# Substitutions in a nanobody against a Megalocytivirus CARD protein

The target is a CARD domain-containing protein from Megalocytivirus.

Target sequence: MCSAFSDYESVLRALRMSFLTEFADRHTLMLLMDGLVDVRMLMPDMMVAIKCDTNIRNWARKLIDNACRQGNKVSKVFMILSRSLQPTCAVSVKYASMITQ

Starting nanobody, numbered sequentially rather than by an antibody scheme: QVQLQESGGGLVQAGGSLRLSCVASGRTSIISAAVWFRQAPGKERKFVAAIYRGGTDYAESVKGRFTISRDNAKNTVHLQMNSLKPEDTAVYYCHSYIRNLRRFYWGKGTQVTVSS

The two are predicted to dock like this:
Amino acid sequence: MCSAFSDYESVLRALRMSFLTEFADRHTLMLLMDGLVDVRMLMPDMMVAIKCDTNIRNWARKLIDNACRQGNKVSKVFMILSRSLQPTCAVSVKYASMITQ
Amino acid sequence: QVQLQESGGGLVQAGGSLRLSCVASGRTSIISAAVWFRQAPGKERKFVAAIYRGGTDYAESVKGRFTISRDNAKNTVHLQMNSLKPEDTAVYYCHSYIRNLRRFYWGKGTQVTVSS
């Protein structure tokens, strides 16, 4: 346990299945990837590799797993962008509760 | 403070054309990616067209008739809608990533009505 306050990485891992269910939409995931590349938390080469998969659910798997793998800071930004895209999904509702307490 | 504003909607006869615009308020707001959705009364929002890093994408029902584009100088995204049909009648919404705010925003929508 390396986090002193909020552990966004662990929270994001716990919500993985909800994310896959709620974000497995091509256009939502394309927007999320564009935002992550913009903030330099997804490399353009990795975005290209992810888009090679014809199964959109695999895009969602790769994106959330990549964010978790990069640690707490990237996991937090992933949750921020997800909330901006779909404020009612489980990841977004959880993030909102974490920042209001 | 930052808002997306759609414009260019209105009433048009079938076969006609409209050009929708989506503009971010604020001098430093930069639209990097955008999606147009539309929503007919009592229906779910449906994807229309997208522009993002590396390309564009279109719903099958609008391919060849609609063109999405981005004017970086004016920080504006456009949807050129040609050969309009009554089934294109809907409120059109812009959903865009604002780069300097690192967030996605929805516009308020603009009504498009195509009469036969």
């Amino acid at each position: 346990m390396c986090s002193a306050f909020s552990d966004y990485e662990s929270v994001l891992r716990a919500l993985r299945m909800s994310f896959l269910t709620e974000f497995a939409d091509r256009h939502t995931l394309m927007l999320l990837m564009d935002g992550l590349v913009d903030v330099r938390m997804l490399m353009p080469d990795m975005m290209v590799a992810i888009k090679c998969d014809t199964n959109i659910r695999n895009w969602a798997r790769k994106l959330i797993d990549n964010a978790c793998r990069q640690g707490n800071k990237v996991s937090k930004v992933f949750m921020i962008l997800s909330r901006s895209l779909q404020p009612t999904c489980a990841v977004s509702v959880k993030y909102a509760s974490m920042i209001t307490q | 403070q930052v808002q997306l504003q759609e414009s260019g909607g209105g009433l048009v006869q079938a076969g006609g054309s409209l050009r929708l615009s989506c503009v971010a308020s604020g001098r430093t707001s930069i639209i990097s990616a955008a999606v147009w959705f539309r929503q007919a009364p009592g229906k779910e929002r449906k994807f229309v067209a997208a522009i993002y890093r590396g390309g564009t994408d279109y719903a099958e029902s609008v391919k060849g008739r609609f063109t999405i584009s981005r004017d970086n100088a004016k920080n504006t995204v456009h949807l050129q809608m040609n050969s309009l049909k009554p089934e294109d009648t809907a409120v059109y919404y812009c959903h865009s990533y604002i780069r300097n705010l690192r967030r996605f925003y929805w516009g308020k929508g603009t009504q498009v009505t195509v009469s036969s």

All structures and binding effects described here are computed, not measured.

## Arg53Ser + Asp57Tyr

In the nanobody's CDR2, Arg53 makes a salt bridge and a backbone hydrogen bond to target Asp34 and leans on Val37, while Asp57 pairs with target Arg26. The mutant is predicted to bind far worse than the starting design, our reference, and has no reliable docked position. Removing charges that complement the target is a likely cause, though their shares cannot be separated.

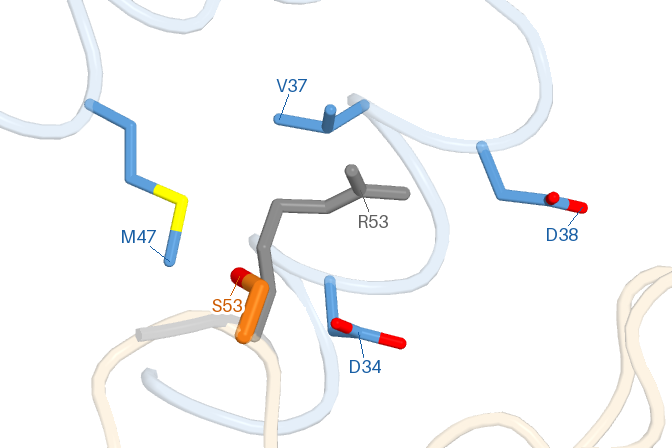
Arg53Ser overlaid on the reference pose near target Asp34, Val37 and Asp38, with the old side chain gray, the new one orange and target residues blue. These views use one predicted model apiece and draw its polar contacts as dashes; the text goes by what most predictions agree on, which may be fewer bonds.

## Phe104Val

Phe104, in CDR3, rests against target Leu31, Leu81, Ser84 and Leu85, and its backbone hydrogen-bonds to Ser84. With valine, the nanobody is predicted to bind worse, and its placement becomes uncertain. Valine is hydrophobic but probably cannot cover these leucines as a flat ring does.

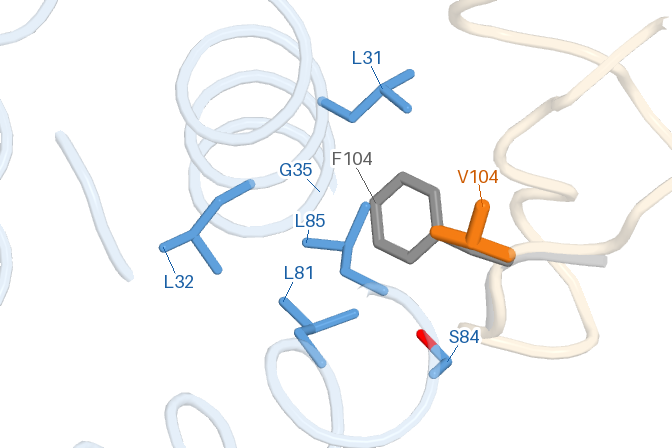
Phe104Val beside target Leu31, Leu81, Ser84 and Leu85.

## Arg53Phe + Phe104Tyr

Arg53, the partner of target Asp34, becomes aromatic, and the Phe104 ring among the target's leucines gains a hydroxyl. Predicted binding is far worse, with no trustworthy model of the complex. Phenylalanine cannot form a salt bridge, and a hydroxyl may be unwelcome on a greasy surface; either could be responsible.

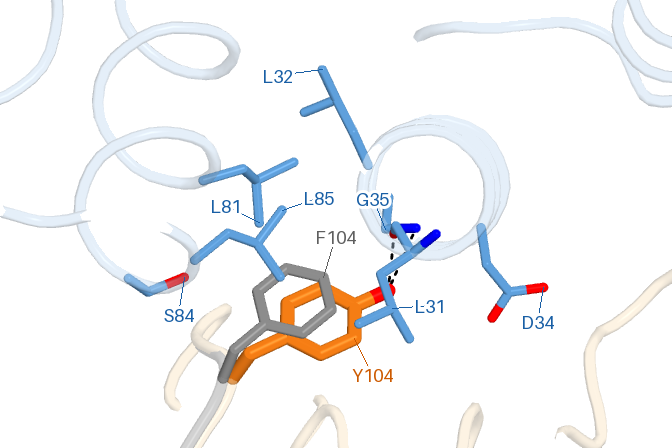
Phe104Tyr with target Leu31, Leu81, Ser84 and Leu85.

## Asp57Leu + Phe104Leu

Leucine replaces both Asp57, which pairs with target Arg26, and Phe104, which covers the leucine patch. This mutant is predicted to bind far worse and cannot be placed with confidence. It gives up a charge and an aromatic ring together, and both losses could matter.

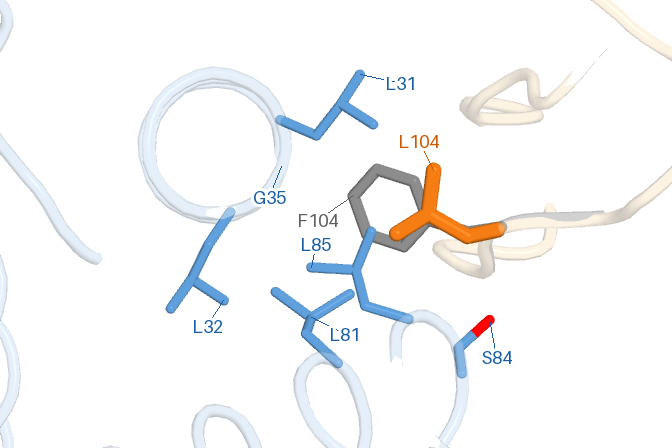
Phe104Leu laid onto the reference pose by target Leu31, Leu81 and Leu85.

## Phe104Ala

Here the ring touching target Leu31, Leu81 and Leu85 is cut back to a methyl group. The nanobody is predicted to bind far worse, without a dependable pose. Alanine could still offer the backbone hydrogen bond to target Ser84, so the side chain itself seems to be needed.

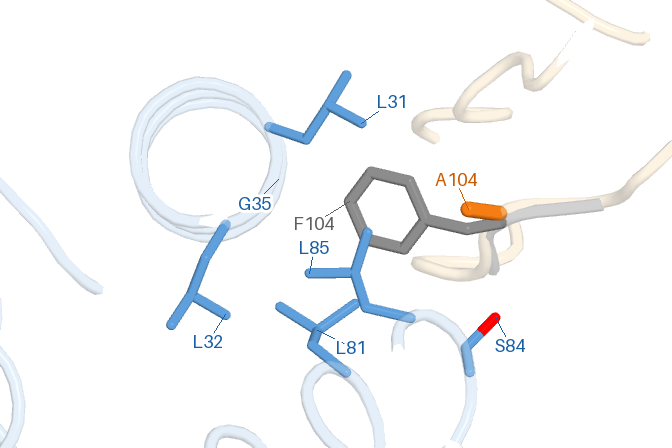
Phe104Ala superimposed on the reference pose near target Leu31, Leu81 and Leu85.

## Ser32Asn + Asp57Trp

Ser32, in CDR1, hydrogen-bonds to target Asp34, and Asp57 bridges to target Arg26. Together these substitutions give far worse predicted binding and an unresolved docking. Asparagine may not reproduce serine's bond geometry, while tryptophan puts neutral bulk in place of an acid.

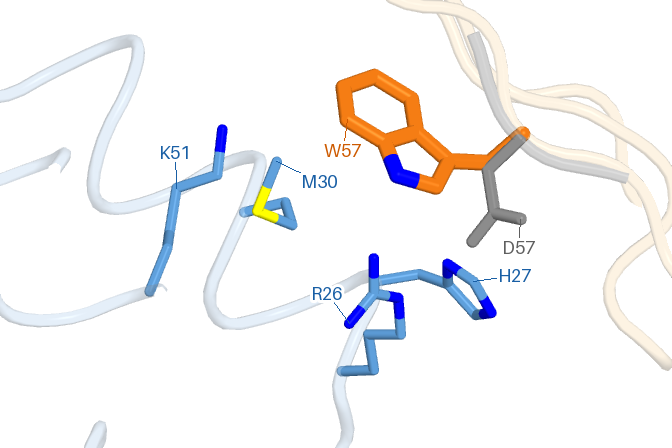
Asp57Trp overlaid on the reference pose near target Arg26, His27 and Met30.

## Tyr97Thr + Phe104Trp

Tyr97, in CDR3, lies over target Gly35 and Asp38 and hydrogen-bonds to the latter; Phe104 occupies the leucine patch. The pair is predicted to bind far worse, and no convincing pose emerges. Threonine's hydroxyl probably falls short of the aspartate, and tryptophan may be too large for the patch.

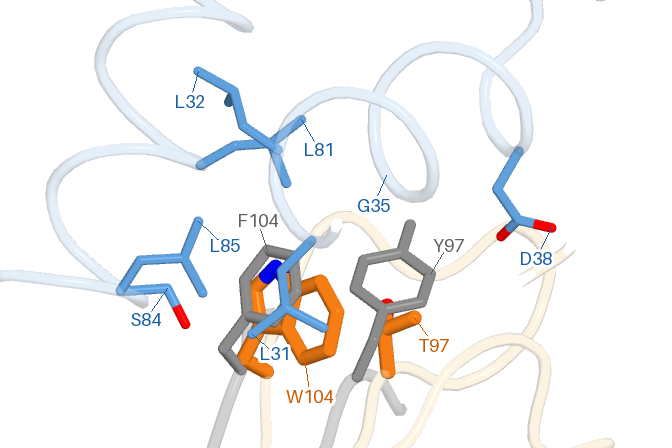
Phe104Trp and Tyr97Thr with target Leu31, Gly35, Asp38 and Leu85.

## Phe104Leu

Leucine now replaces Phe104 on its own, opposite target Leu31, Leu81 and Leu85. The mutant is predicted to bind far worse, with its position in doubt, so this substitution could account for the earlier Asp57Leu + Phe104Leu result. Hydrophobicity alone appears insufficient. The contacts do not explain why leucine fares worse than the smaller valine.

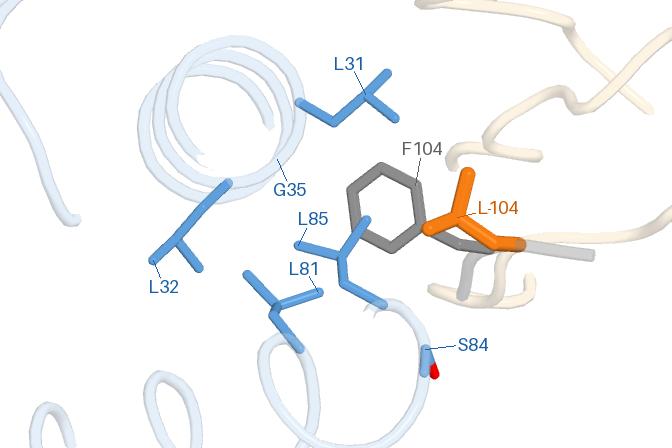
Phe104Leu facing target Leu31, Leu81, Ser84 and Leu85.

## Ala34Gly + Arg102Glu

The nanobody's Ala34, in CDR1, only grazes target Leu31, and Arg102, in CDR3, contacts target Val39. This combination is predicted to bind worse and yields no firm pose. Glycine may loosen the loop, or the new negative charge may be unfavorable near target Asp38.

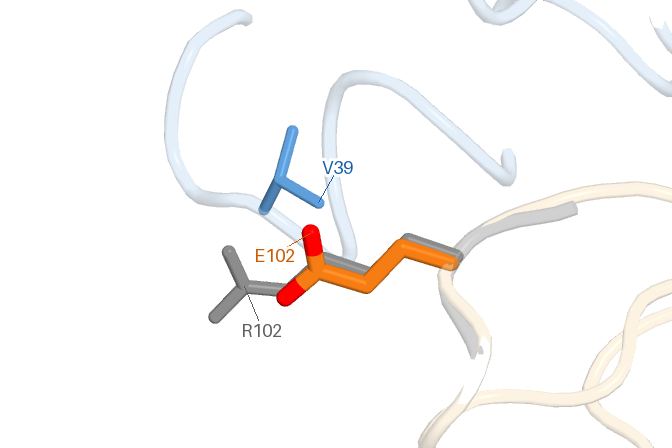
Arg102Glu next to target Val39.

## Tyr97Ile + Phe104Trp

Isoleucine replaces Tyr97 over target Gly35 and Asp38, and tryptophan replaces Phe104 at the leucines. The prediction is far worse binding, again without a credible complex. Isoleucine offers neither ring nor hydroxyl, but both mutants with a nonaromatic residue at 97 also carry Trp104, so the cause stays open.

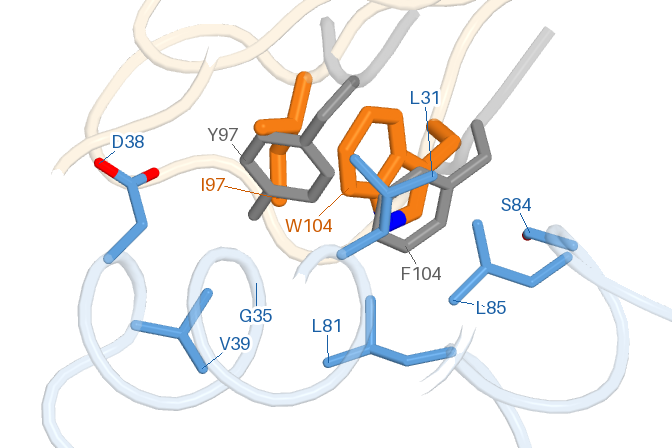
Phe104Trp and Tyr97Ile near target Leu31, Gly35, Asp38 and Leu81.

## Tyr97Phe

This substitution keeps the ring over target Gly35 and removes only the hydroxyl that bonds to target Asp38. The nanobody is predicted to bind worse, and its docking is uncertain. So small a change points to that hydrogen bond as a real contributor in the model.

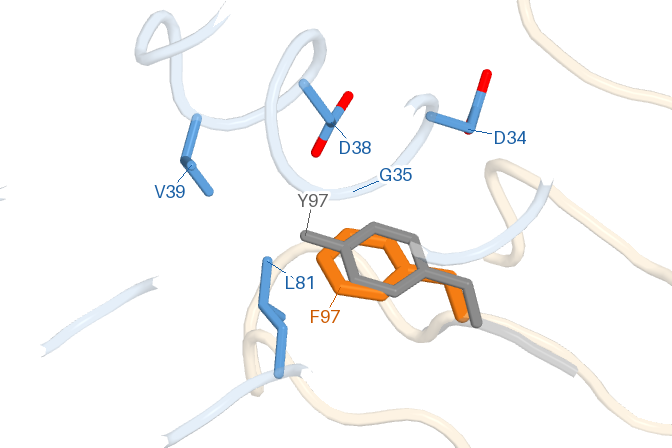
Tyr97Phe beside target Gly35, Asp38 and Val39.

## Ala33Lys + Arg102Met

Ala33, in CDR1, sits against target Asp34, and Arg102 against target Val39. The mutant is predicted to bind far worse, with no well-defined pose. Lysine complements aspartate in charge but may be too long for a space that alanine fits. Losing the arginine could also contribute.

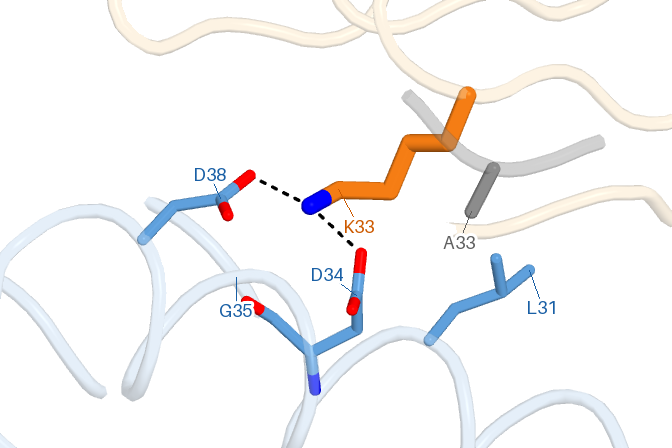
Ala33Lys near target Leu31, Asp34 and Asp38.

## Ser32His + Phe104Asp

Histidine replaces Ser32, a hydrogen-bond partner of target Asp34, and aspartate replaces Phe104 on the leucine patch. Binding is predicted to be far worse, and the nanobody cannot be positioned reliably. Burying a carboxylate among leucines should be costly, although the histidine's effect is not isolated.

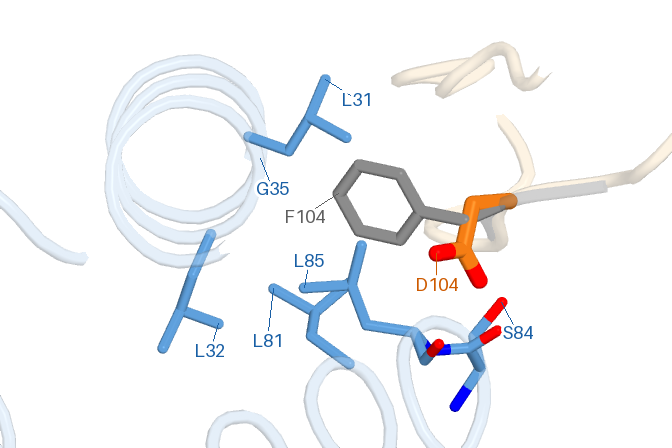
Phe104Asp laid onto the reference pose by target Leu31, Leu81 and Leu85.

## Arg53Val + Asp57His

These substitutions replace the CDR2 residues that form salt bridges with target Asp34 and Arg26. The resulting mutant is predicted to bind far worse and lacks a settled pose. As with Arg53Ser + Asp57Tyr, lost charge complementarity is a plausible reason.

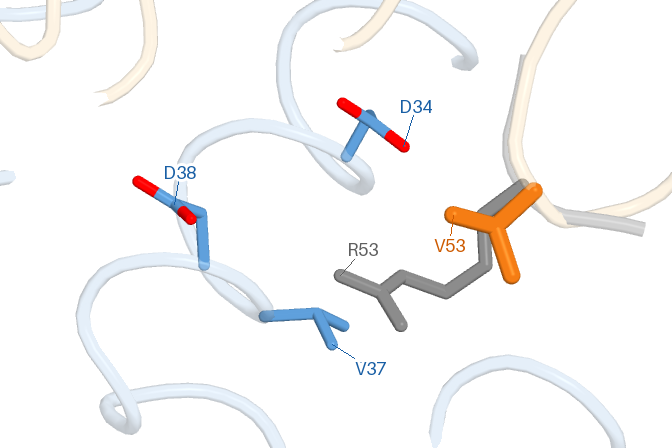
Arg53Val superimposed on the reference pose near target Asp34, Val37 and Asp38.

## Asp57Ser + Phe104Leu

Serine takes over from Asp57 opposite target Arg26, and leucine from Phe104 on the hydrophobic patch. Far worse binding is predicted, with an indeterminate pose. Since Phe104Leu alone already gives a large drop, this says little about the serine.

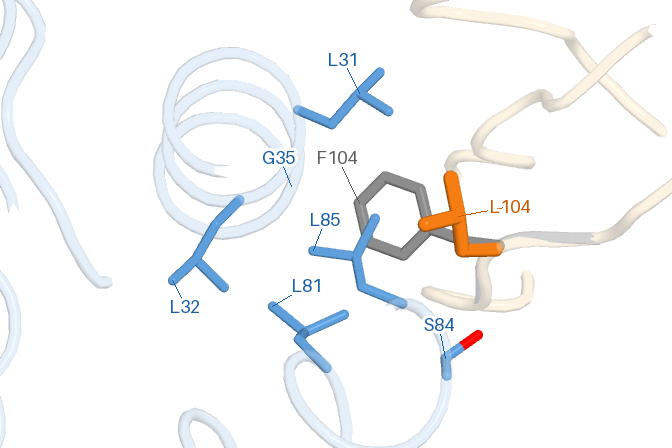
Phe104Leu overlaid on the reference pose with target Leu31, Leu81 and Leu85.

## Ala33Ser + Asp57Glu

Ala33, which touches target Asp34, gains a hydroxyl, and Asp57, paired with target Arg26, grows by one methylene. The mutant is predicted to bind better and becomes the reference, carrying both substitutions forward.

Ser33 stays against target Asp34 and now hydrogen-bonds to it, while Glu57 preserves the salt bridge with Arg26. Meanwhile, the nanobody's Ser32 loses its hydrogen bond to that aspartate, and Arg53 its salt bridge. The gain may come from a better-placed donor at 33, a longer reach at 57, or both.

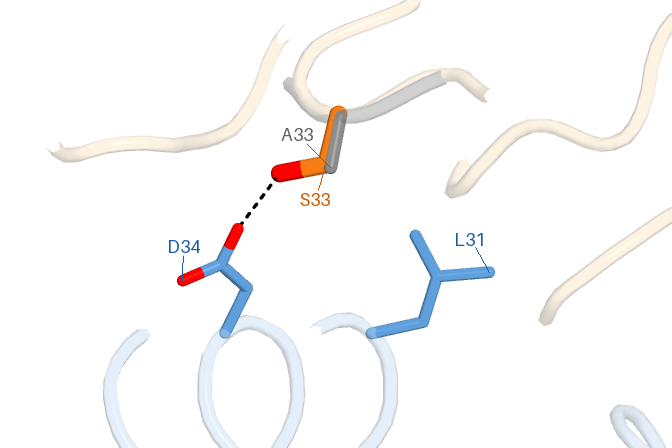
Ala33Ser with target Leu31 and Asp34.

## Ser33Tyr

Ser33 touches and hydrogen-bonds to target Asp34; tyrosine carries its hydroxyl much farther from the backbone. The nanobody is predicted to bind far worse than the new reference, and no dependable pose remains. Crowding is the likely reason, which would also fit the earlier lysine mutant.

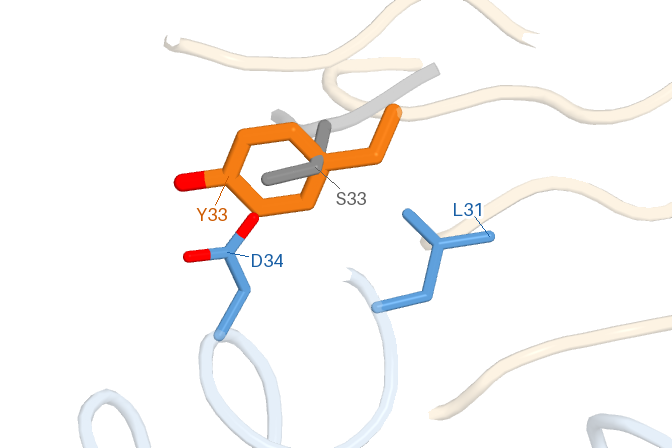
Ser33Tyr near target Leu31 and Asp34.

## Gly54Ser

Gly54, in CDR2, has no persistent contact with the target. With serine there, the nanobody is predicted to bind better, and this mutant becomes the reference. Ser54 hydrogen-bonds to target Lys51. The gain probably comes from reaching a new polar partner with a side chain small enough to leave its neighbors undisturbed.

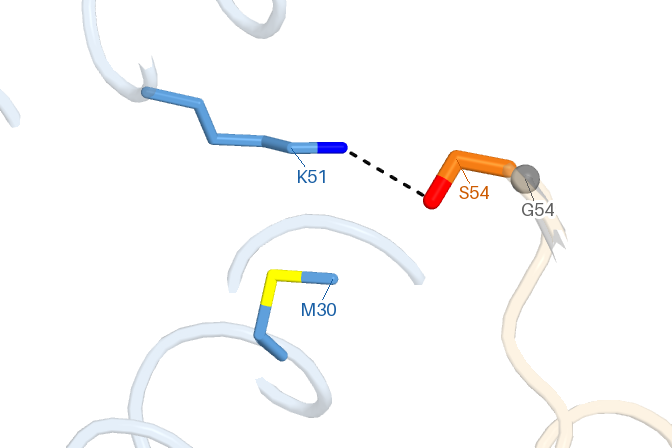
Gly54Ser beside target Met30 and Lys51.

## Ala34Gly

The nanobody's Ala34, in marginal contact with target Leu31, now loses its methyl group with no accompanying substitution. The mutant is predicted to bind worse than the reference. Gly34 still just brushes that leucine, but His95 in CDR3 loses its own contact with it. The alanine may therefore act indirectly, steadying the nanobody's binding surface.

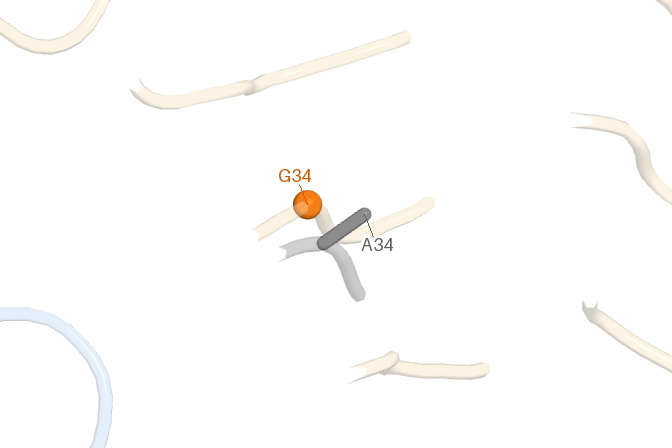
Ala34Gly, with no target residue close enough to be drawn.

## The final design

The best design carries Ala33Ser + Gly54Ser + Asp57Glu. It is predicted to bind far better than the starting nanobody, though confidence in its modelled interface is only moderate.

Final sequence: QVQLQESGGGLVQAGGSLRLSCVASGRTSIISSAVWFRQAPGKERKFVAAIYRSGTEYAESVKGRFTISRDNAKNTVHLQMNSLKPEDTAVYYCHSYIRNLRRFYWGKGTQVTVSS

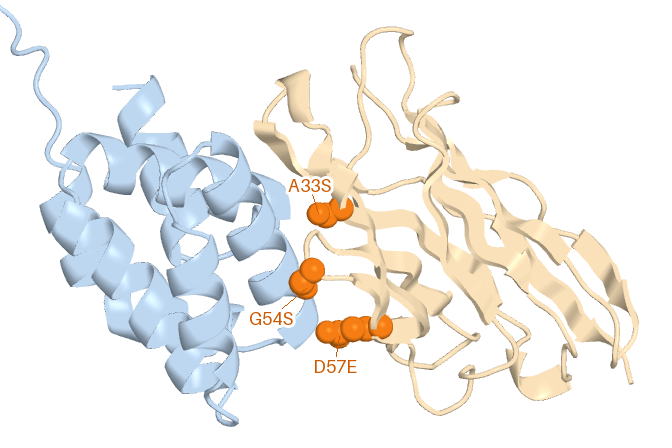
The whole final complex, with the target pale blue, the nanobody pale orange and side chains that differ from the start as orange spheres.

## What this target wants from a binder

The predictions favor a binder that covers the hydrophobic patch on the target's helices and satisfies the charges around it. Phenylalanine at nanobody position 104 suits target Leu31, Leu81 and Leu85 best among the residues tried, with Val35, Tyr52 and His95 also touching Leu31. The target's acids call for hydrogen-bond donors: a small serine at 33 and the Arg53 backbone for Asp34, and the Tyr97 hydroxyl, alongside the Arg99 salt bridge, for Asp38. Its basic residues are met by serine at 54, for Lys51, and an acid at 57, for Arg26.

The predictions disfavor aliphatic replacements for Phe104, bulk at 33, removal of the Tyr97 hydroxyl and glycine at 34. Replacing Arg53 or Arg102, neutralizing 57, enlarging Ser32, or putting tyrosine, tryptophan or aspartate at 104 also looks unfavorable, but these were tried only in pairs. The predicted gains come from small polar additions and a conserved charge around an intact aromatic core.